Side-chain changes in a nanobody modelled against a RelE/ParE family toxin

The target is a type II toxin-antitoxin system toxin of the RelE/ParE family, from Flavobacteriaceae: MVRTIRWTSRADRIFTEILEFYYRSTKSKSYSRKLNREIDEVLELIKIYPFLGMPSDVAYTRVFVSGHFKIFYEVKPDEIVVQLVWDTRQDPEKFPLT

The starting binder is a nanobody (VHH): QVQLVESGGGLVQPGGSLRLSCAASGFTIEENTMYWVRQAPGKGPEWLSHMTSYGLSIKYTDSVKGRFTISRDNAKNTLYLQMNSLKPDDTAVYYCVARLYENYALEYWGQGTQVTVSS

A model of the two together, with the target as the first chain:
Amino acid sequence: MVRTIRWTSRADRIFTEILEFYYRSTKSKSYSRKLNREIDEVLELIKIYPFLGMPSDVAYTRVFVSGHFKIFYEVKPDEIVVQLVWDTRQDPEKFPLT
Amino acid sequence: QVQLVESGGGLVQPGGSLRLSCAASGFTIEENTMYWVRQAPGKGPEWLSHMTSYGLSIKYTDSVKGRFTISRDNAKNTLYLQMNSLKPDDTAVYYCVARLYENYALEYWGQGTQVTVSS
């Protein structure tokens, strides 16, 4: 069975800000585009293996670690809902889930 | 002042193509996130596609993947949606939407352009 990927508005916003941060700080699109591809590839894998991530402290939310990033997602019957892509190098007090 | 003006809608037969345009003023589309959204009668808005600043990420909803292509012309400050293999279910008002880097919580919407796919 194939689930679809859905991003919450907050997850989309925060991930967009991560991509823009690295573009502006490195003055190159290269890392941001690579990061986007890597996250998309992980999400495609999660569609096949929905429980690949571990349970988290956030209700109904699993976490998969990819390099310096944590992908928080929820498994629903027909979709994988991306709740957050978190850069572990950011200030932990800015963590938006709970 | 921020302004978005869509054009290029019309009546088209199933299987046909249209290209929608969204002329932007008051900001630079290259530096911001741009979206295409449609709303069919009696339905909520469906967010079809977006392009983030500098083209760092381009995404499509599953219903339009492979048929629709988002693009932009930075010199004209204009966003495009190329729509191929149109189906009756694509009948809707199509909107261009912007979220500016300075305040991503605010959405700026154009007036919309009607696309009708009918025999």
């Amino acid at each position: 069975m194939v689930r679809t990927i859905r991003w919450t508005s907050r997850a989309d916003r925060i991930f967009t800000e991560i991509l823009e941060f690295y573009y502006r700080s490195t003055k190159s699109k290269s890392y941001s585009r690579k990061l986007n591809r890597e996250i998309d590839e992980v999400l495609e894998l999660i569609k096949i293996y929905p429980f690949l991530g571990m349970p988290s402290d956030v209700a109904y939310t699993r976490v998969f670690v990819s390099g310096h990033f944590k992908i928080f997602y929820e498994v629903k019957p027909d979709e994988i809902v991306v709740q957050l892509v978190w850069d572990t190098r950011q200030d932990p007090e800015k963590f938006p889930l709970t | 002042q921020v302004q978005l003006v869509e054009s290029g809608g019309g009546l088209v037969q199933p299987g046909g193509s249209l290209r929608l345009s969204c002329a932007a003023s008051g900001f630079t589309i290259e530096e911001n996130t741009m979206y295409w959204v449609r709303q069919a009668p009696g339905k909520g808005p469906e967010w079809l596609s977006h392009m983030t600043s500098y083209g760092l990420s381009i995404k499509y909803t599953d219903s339009v993947k492979g048929r629709f292509t988002i693009s932009r012309d930075n010199a004209k400050n204009t966003l495009y949606l190329q729509m191929n293999s149109l189906k009756p279910d694509d009948t809707a008002v199509y909107y261009c939407v912007a979220r500016l880097y300075e305040n991503y919580a605010l959405e700026y919407w154009g007036q919309g352009t009607q696309v009708t796919v009918s025999s």

The site is a mostly helical face of the toxin, running from S9 to K47, with R3, T4 and W7 alongside. It mixes acidic residues (D12, E20, D40), basic ones (R13, K29, R33) and the nonpolar surfaces of L19 and Y23. The nanobody meets it through all three CDRs and a little of the framework. Both chains are numbered sequentially, with no antibody numbering scheme.

All structures and binding effects here are computed, and only experiments could confirm them. Each mutant is compared with the parent sequence, meaning the best design up to that point.

1. The change L56->W is in CDR2, where the binder's leucine nestles among target L19, E20, Y23, K29 and S32. The mutant comes out far behind in the prediction and is not kept. It has no reliable binding geometry, so new contacts cannot be assigned. The indole ring is probably too bulky for a space that leucine already fills.

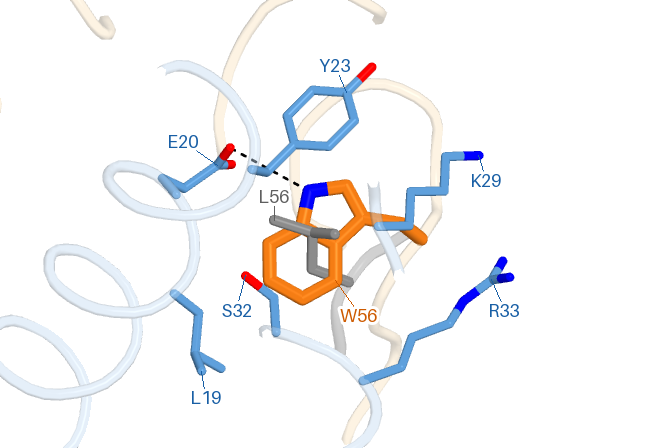
L56->W beside target L19, E20, Y23, K29, S32 and R33, with the old side chain gray, the new one orange and target residues blue. The close-ups each come from a single predicted structure, whose polar contacts are dashed; a bond that most other predictions lack is treated as absent in the text.

2. R99->H alters a CDR3 arginine that only grazes target S9 and D12. This is expected to hurt, and the complex becomes uncertain, so R99 stays. So little contact does not readily explain the loss. Arginine may offer a useful positive charge near D12 or support the shape of its loop.

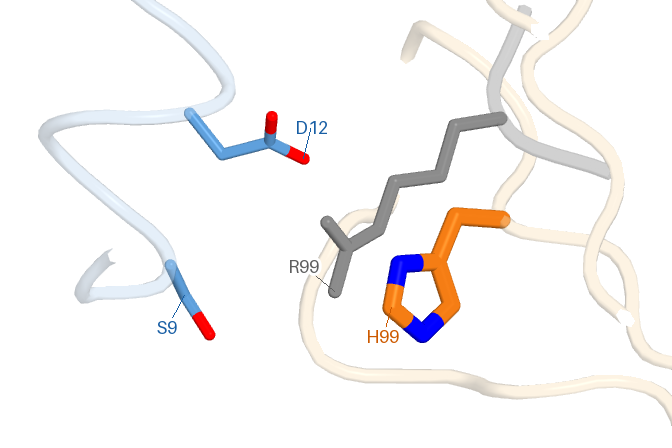
R99->H with target S9 and D12.

3. Two CDR2 changes come together, Y54->L and L56->F. The binder's Y54 rests against target Y23 and K29 and makes a backbone hydrogen bond with K29, while L56 sits between L19, E20, Y23, K29 and S32. The prediction puts the pair far behind, with no dependable placement, and both are dropped. Losing a ring at 54 or crowding position 56 could be responsible, and this mutant cannot separate the two.

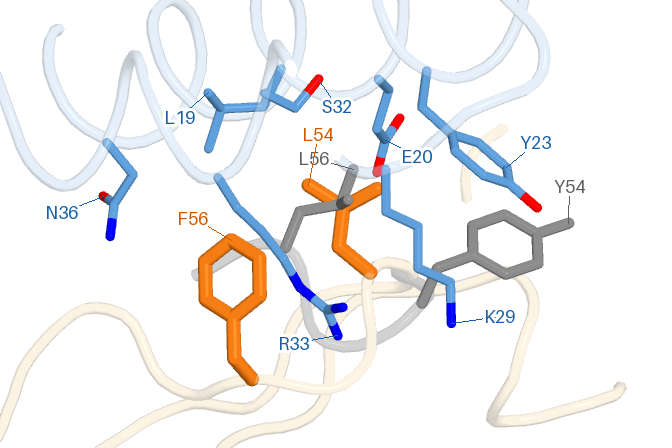
Y54->L and L56->F laid onto the parent's pose, near target L19, E20, Y23, K29 and S32.

4. Y104->A removes a CDR3 ring that hydrogen bonds to target D12 and lies against R13. The mutant comes out about level in the prediction, and the parent sequence is retained. Alanine loses the hydrogen bond and just brushes R13. Tyrosine's contacts apparently bring little net benefit, perhaps because water serves these charged residues nearly as well.

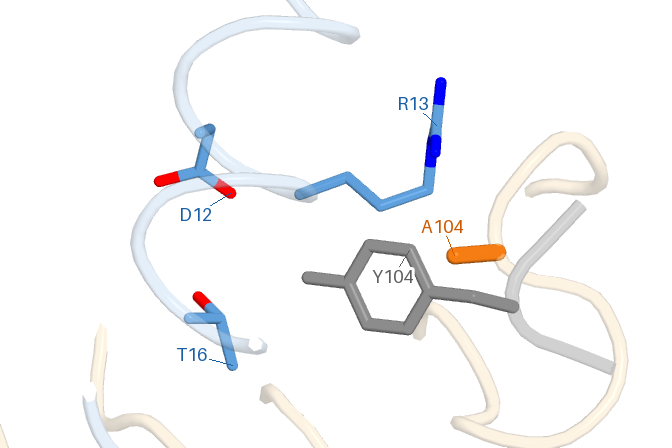
Y104->A with target D12, R13 and T16.

5. K59->L replaces a CDR2 lysine that lies along target W7, hydrogen bonds to N36 and forms a salt bridge with D40. The change is expected to hurt badly and is discarded. The model no longer settles on a binding mode. Leucine can mimic part of lysine's hydrocarbon stem but has nothing to offer N36 or D40, which suggests that the charged tip matters.

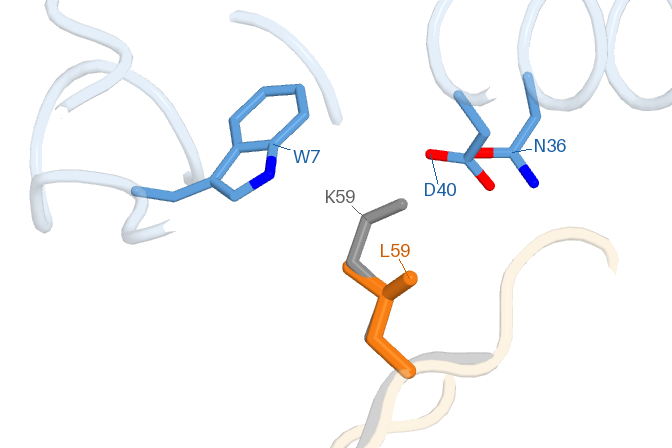
K59->L laid onto the parent's pose, with target W7, N36 and D40.

6. Y54->M puts a flexible side chain in place of the binder ring that meets target Y23 and K29. This mutant falls behind in the prediction, its placement unresolved, and Y54 remains. Methionine could in principle keep the backbone hydrogen bond with K29, so the likelier loss is the flat, rigid aromatic surface next to Y23.

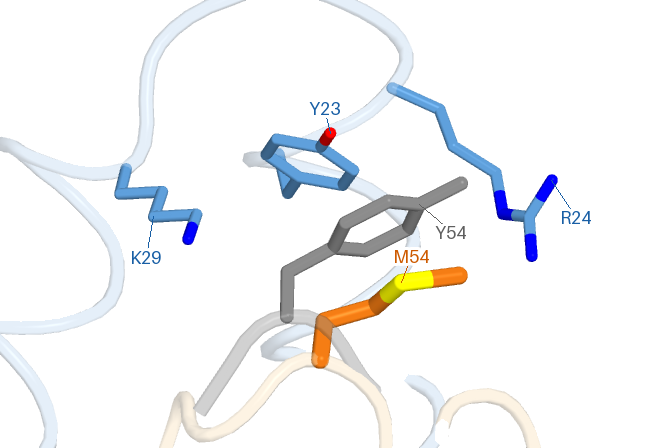
Y54->M with target Y23, R24 and K29.

7. S53->V changes a CDR2 serine that sits against target E20 and hydrogen bonds to it. Valine is expected to hurt and is not adopted. No trustworthy complex emerges, but the chemistry suggests a reason: a branched hydrocarbon takes more room than serine and cannot donate a hydrogen bond to the carboxylate.

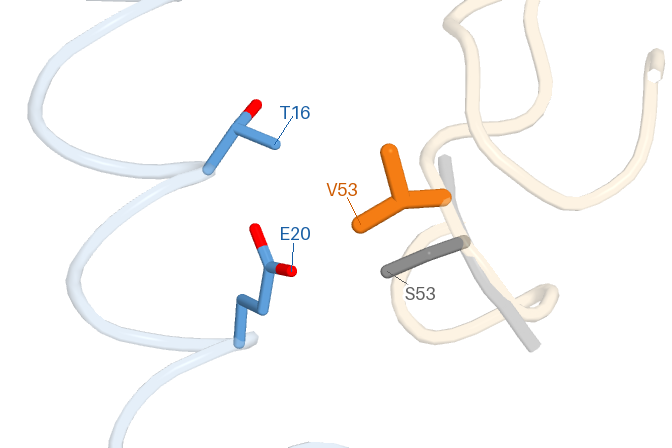
S53->V with target T16 and E20.

8. Y54->Q is combined with L56->W, replacing both the binder tyrosine beside target Y23 and K29 and the leucine enclosed by L19, E20, Y23, K29 and S32. The mutant comes out behind in the prediction, and neither change is kept. The deficit is smaller than with L56->W alone, but both complexes are too uncertain to show that glutamine compensates for anything. A lost ring and an oversized neighbour are again plausible causes.

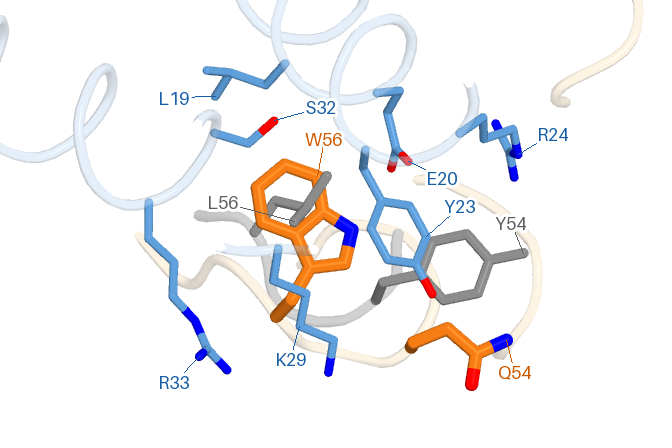
Y54->Q and L56->W with target L19, E20, Y23, R24 and K29.

9. H50->R lengthens a CDR2 residue that only just reaches target D12. This mutant comes out ahead in the prediction and becomes the parent sequence. R50 now lies against D12 and forms a salt bridge with it. Arginine has more reach than histidine and is reliably positive, which probably turns a marginal contact into a useful charge pair.

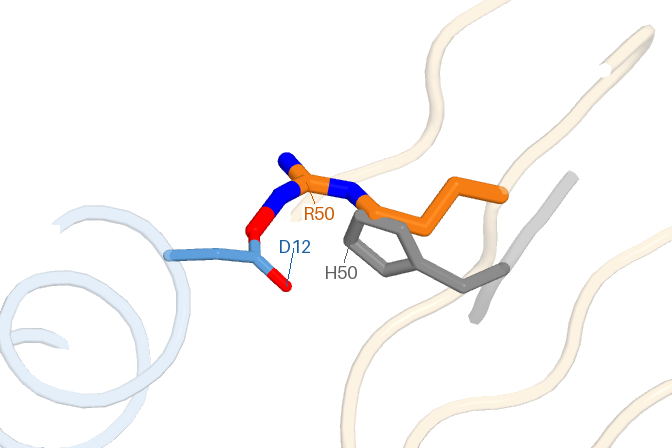
H50->R with target D12.

10. G55->P changes the CDR2 glycine between binder Y54 and L56, which has only faint contact with target R33. Proline is expected to hurt severely, and glycine stays. The mutant cannot be placed with confidence. Glycine allows backbone angles that proline forbids, so the change may distort the turn that presents both neighbours to the toxin.

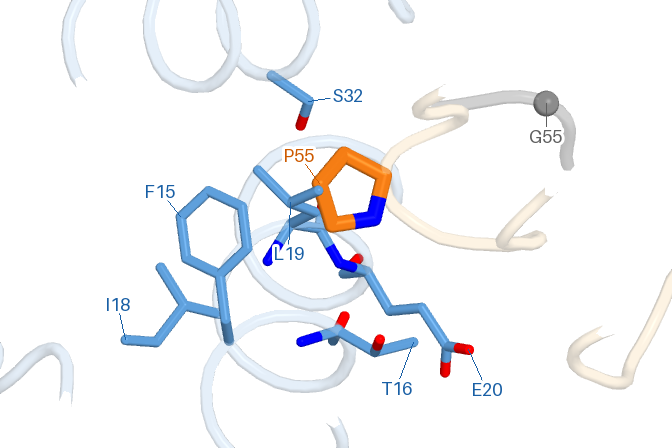
G55->P laid onto the parent's pose, with target F15, T16, L19, E20 and S32.

11. Y54->W in CDR2 comes with Y101->M in CDR3. In the current parent sequence, Y54 touches target E20 and Y23 and makes its backbone hydrogen bond with K29, while Y101 rests on E17. Together the changes are expected to help, and both are carried forward. W54 keeps the same partners, and M101 settles against T16. A broader ring may cover Y23 better, or methionine may suit the methyl group of T16, but neither change can be credited alone.

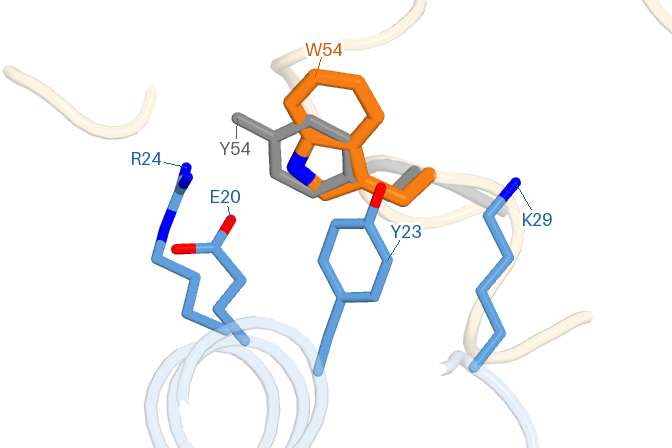
Y54->W with target E20, Y23, R24 and K29.

12. T33->W places a large ring in CDR1, where the binder's threonine makes glancing contact with target T16. The prediction leaves this mutant far behind, without a credible binding mode, and T33 is retained. Light contact need not mean spare room: tryptophan may collide with the target helix or with the binder's own loops.

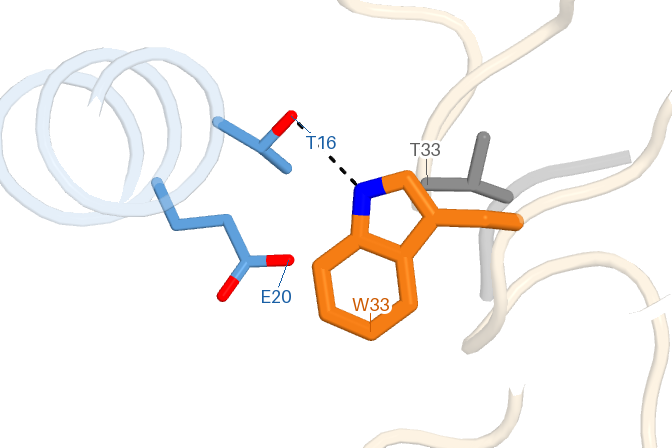
T33->W with target T16 and E20.

13. W54->Y restores the earlier tyrosine, and I58->P accompanies it in CDR2. The binder's W54 contacts target E20 and Y23 and bonds through the backbone with K29, whereas I58 hardly meets N36. The pair is expected to hurt greatly and is rejected, its geometry uncertain. Tyrosine was compatible with a well-defined interface in earlier parents, so suspicion falls on proline disturbing the backbone between S57 and K59, though that change is not tested alone.

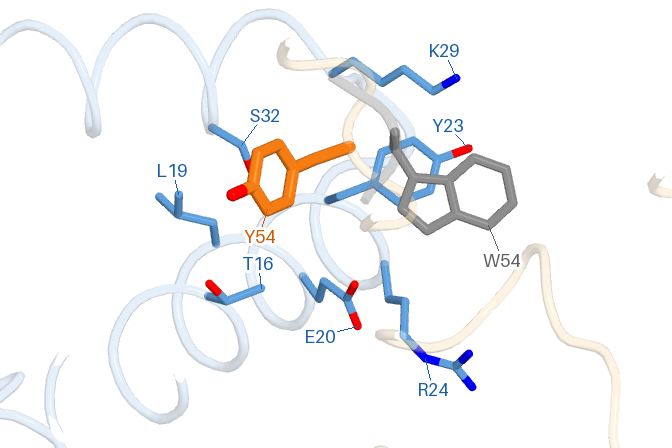
W54->Y with target L19, E20, Y23, R24 and K29.

14. Y104->W enlarges the CDR3 ring that lies against target D12 and R13 and hydrogen bonds to D12. The mutant moves ahead in the prediction and is the new parent sequence. W104 still covers D12 and R13, but now hydrogen bonds to S9, including its backbone. Since alanine did about as well as tyrosine in an earlier parent, the gain seems to come from something tryptophan adds, plausibly its wider face and its reach to S9.

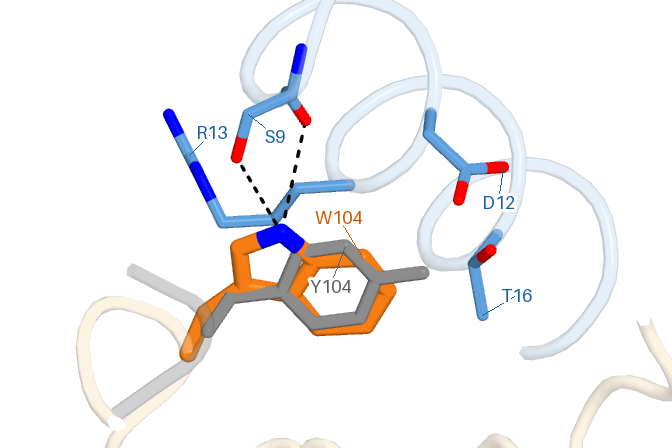
Y104->W with target S9, D12, R13 and T16.

15. L56->I swaps the binder leucine among target L19, E20, Y23, K29 and S32 for its isomer. This comes out far behind in the prediction, with no secure placement, so leucine stays. Size cannot be the explanation here. Isoleucine branches closer to the backbone, which may spoil the fit or strain the turn. Taken with the tryptophan result, this points to a need for leucine's particular shape.

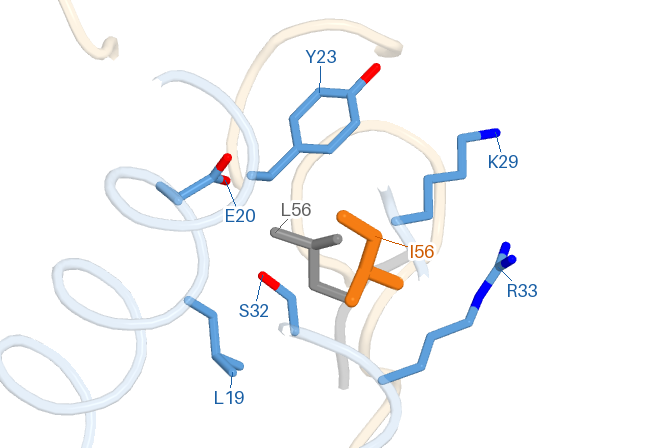
L56->I with target L19, E20, Y23, K29 and S32.

16. E31->M in CDR1 is paired with L56->E in CDR2. The binder's E31 is at the fringe of target E20, and L56 has its usual seat among L19, E20, Y23, K29 and S32. The combination is expected to hurt heavily and is not kept. The nanobody shifts: E56 forms a salt bridge with target R33, and M31 makes a backbone hydrogen bond with R24. Binder T33 gains contact with T16, and both T33 and S53 make new hydrogen bonds with E20. However, T52 leaves T16, S53 loses its close fit against E20, and W54 loses its bond with K29. The new polar contacts probably fail to repay the loss of leucine's fit, although E31->M may contribute too.

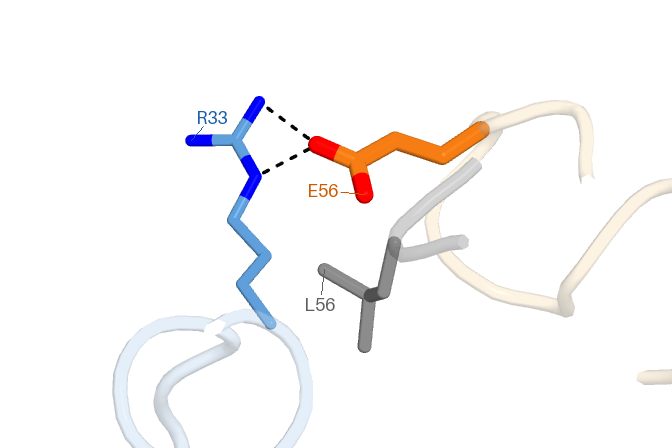
L56->E with target R33, the old binder laid onto the new pose.

The best design is mutant 14, which carries H50->R, Y54->W, Y101->M and Y104->W. It comes out far ahead of the starting nanobody in the prediction, with a confidently modelled interface.

Its sequence is: QVQLVESGGGLVQPGGSLRLSCAASGFTIEENTMYWVRQAPGKGPEWLSRMTSWGLSIKYTDSVKGRFTISRDNAKNTLYLQMNSLKPDDTAVYYCVARLMENWALEYWGQGTQVTVSS

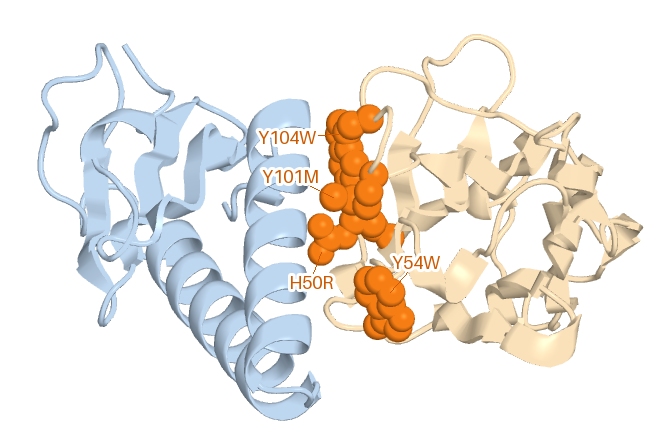
The whole final complex, with the target pale blue, the binder pale orange and the side chains that differ from the start as orange spheres.

Against this toxin, the predictions favor an interface built on CDR2. Binder position 56 wants leucine for the patch around target L19 and Y23. Beside it they favor an aromatic ring at 54, glycine at 55 and a small hydrogen-bond donor at 53 for target E20. Long positive side chains suit the target's aspartates, with R50 meeting D12 and K59 meeting D40 while also engaging W7 and N36. In CDR3 they favor keeping R99 and placing tryptophan at 104, against target S9, D12 and R13. W54 and M101 are supported only as a pair.

Other modelled contacts are untested. Binder Y35 and S57 hydrogen bond to target D12 and N36, T52 rests on T16, and framework D62 and K65 form salt bridges with K47 and E44. Binder K65 and R72 also lie near like charges, target K47 and K29 respectively.

The predictions argue against bulkier, differently branched or charged residues at 56, nonaromatic ones at 54, and tryptophan at 33. They also disfavor nonpolar replacements at 53 and 59, and proline at 55 and probably at 58.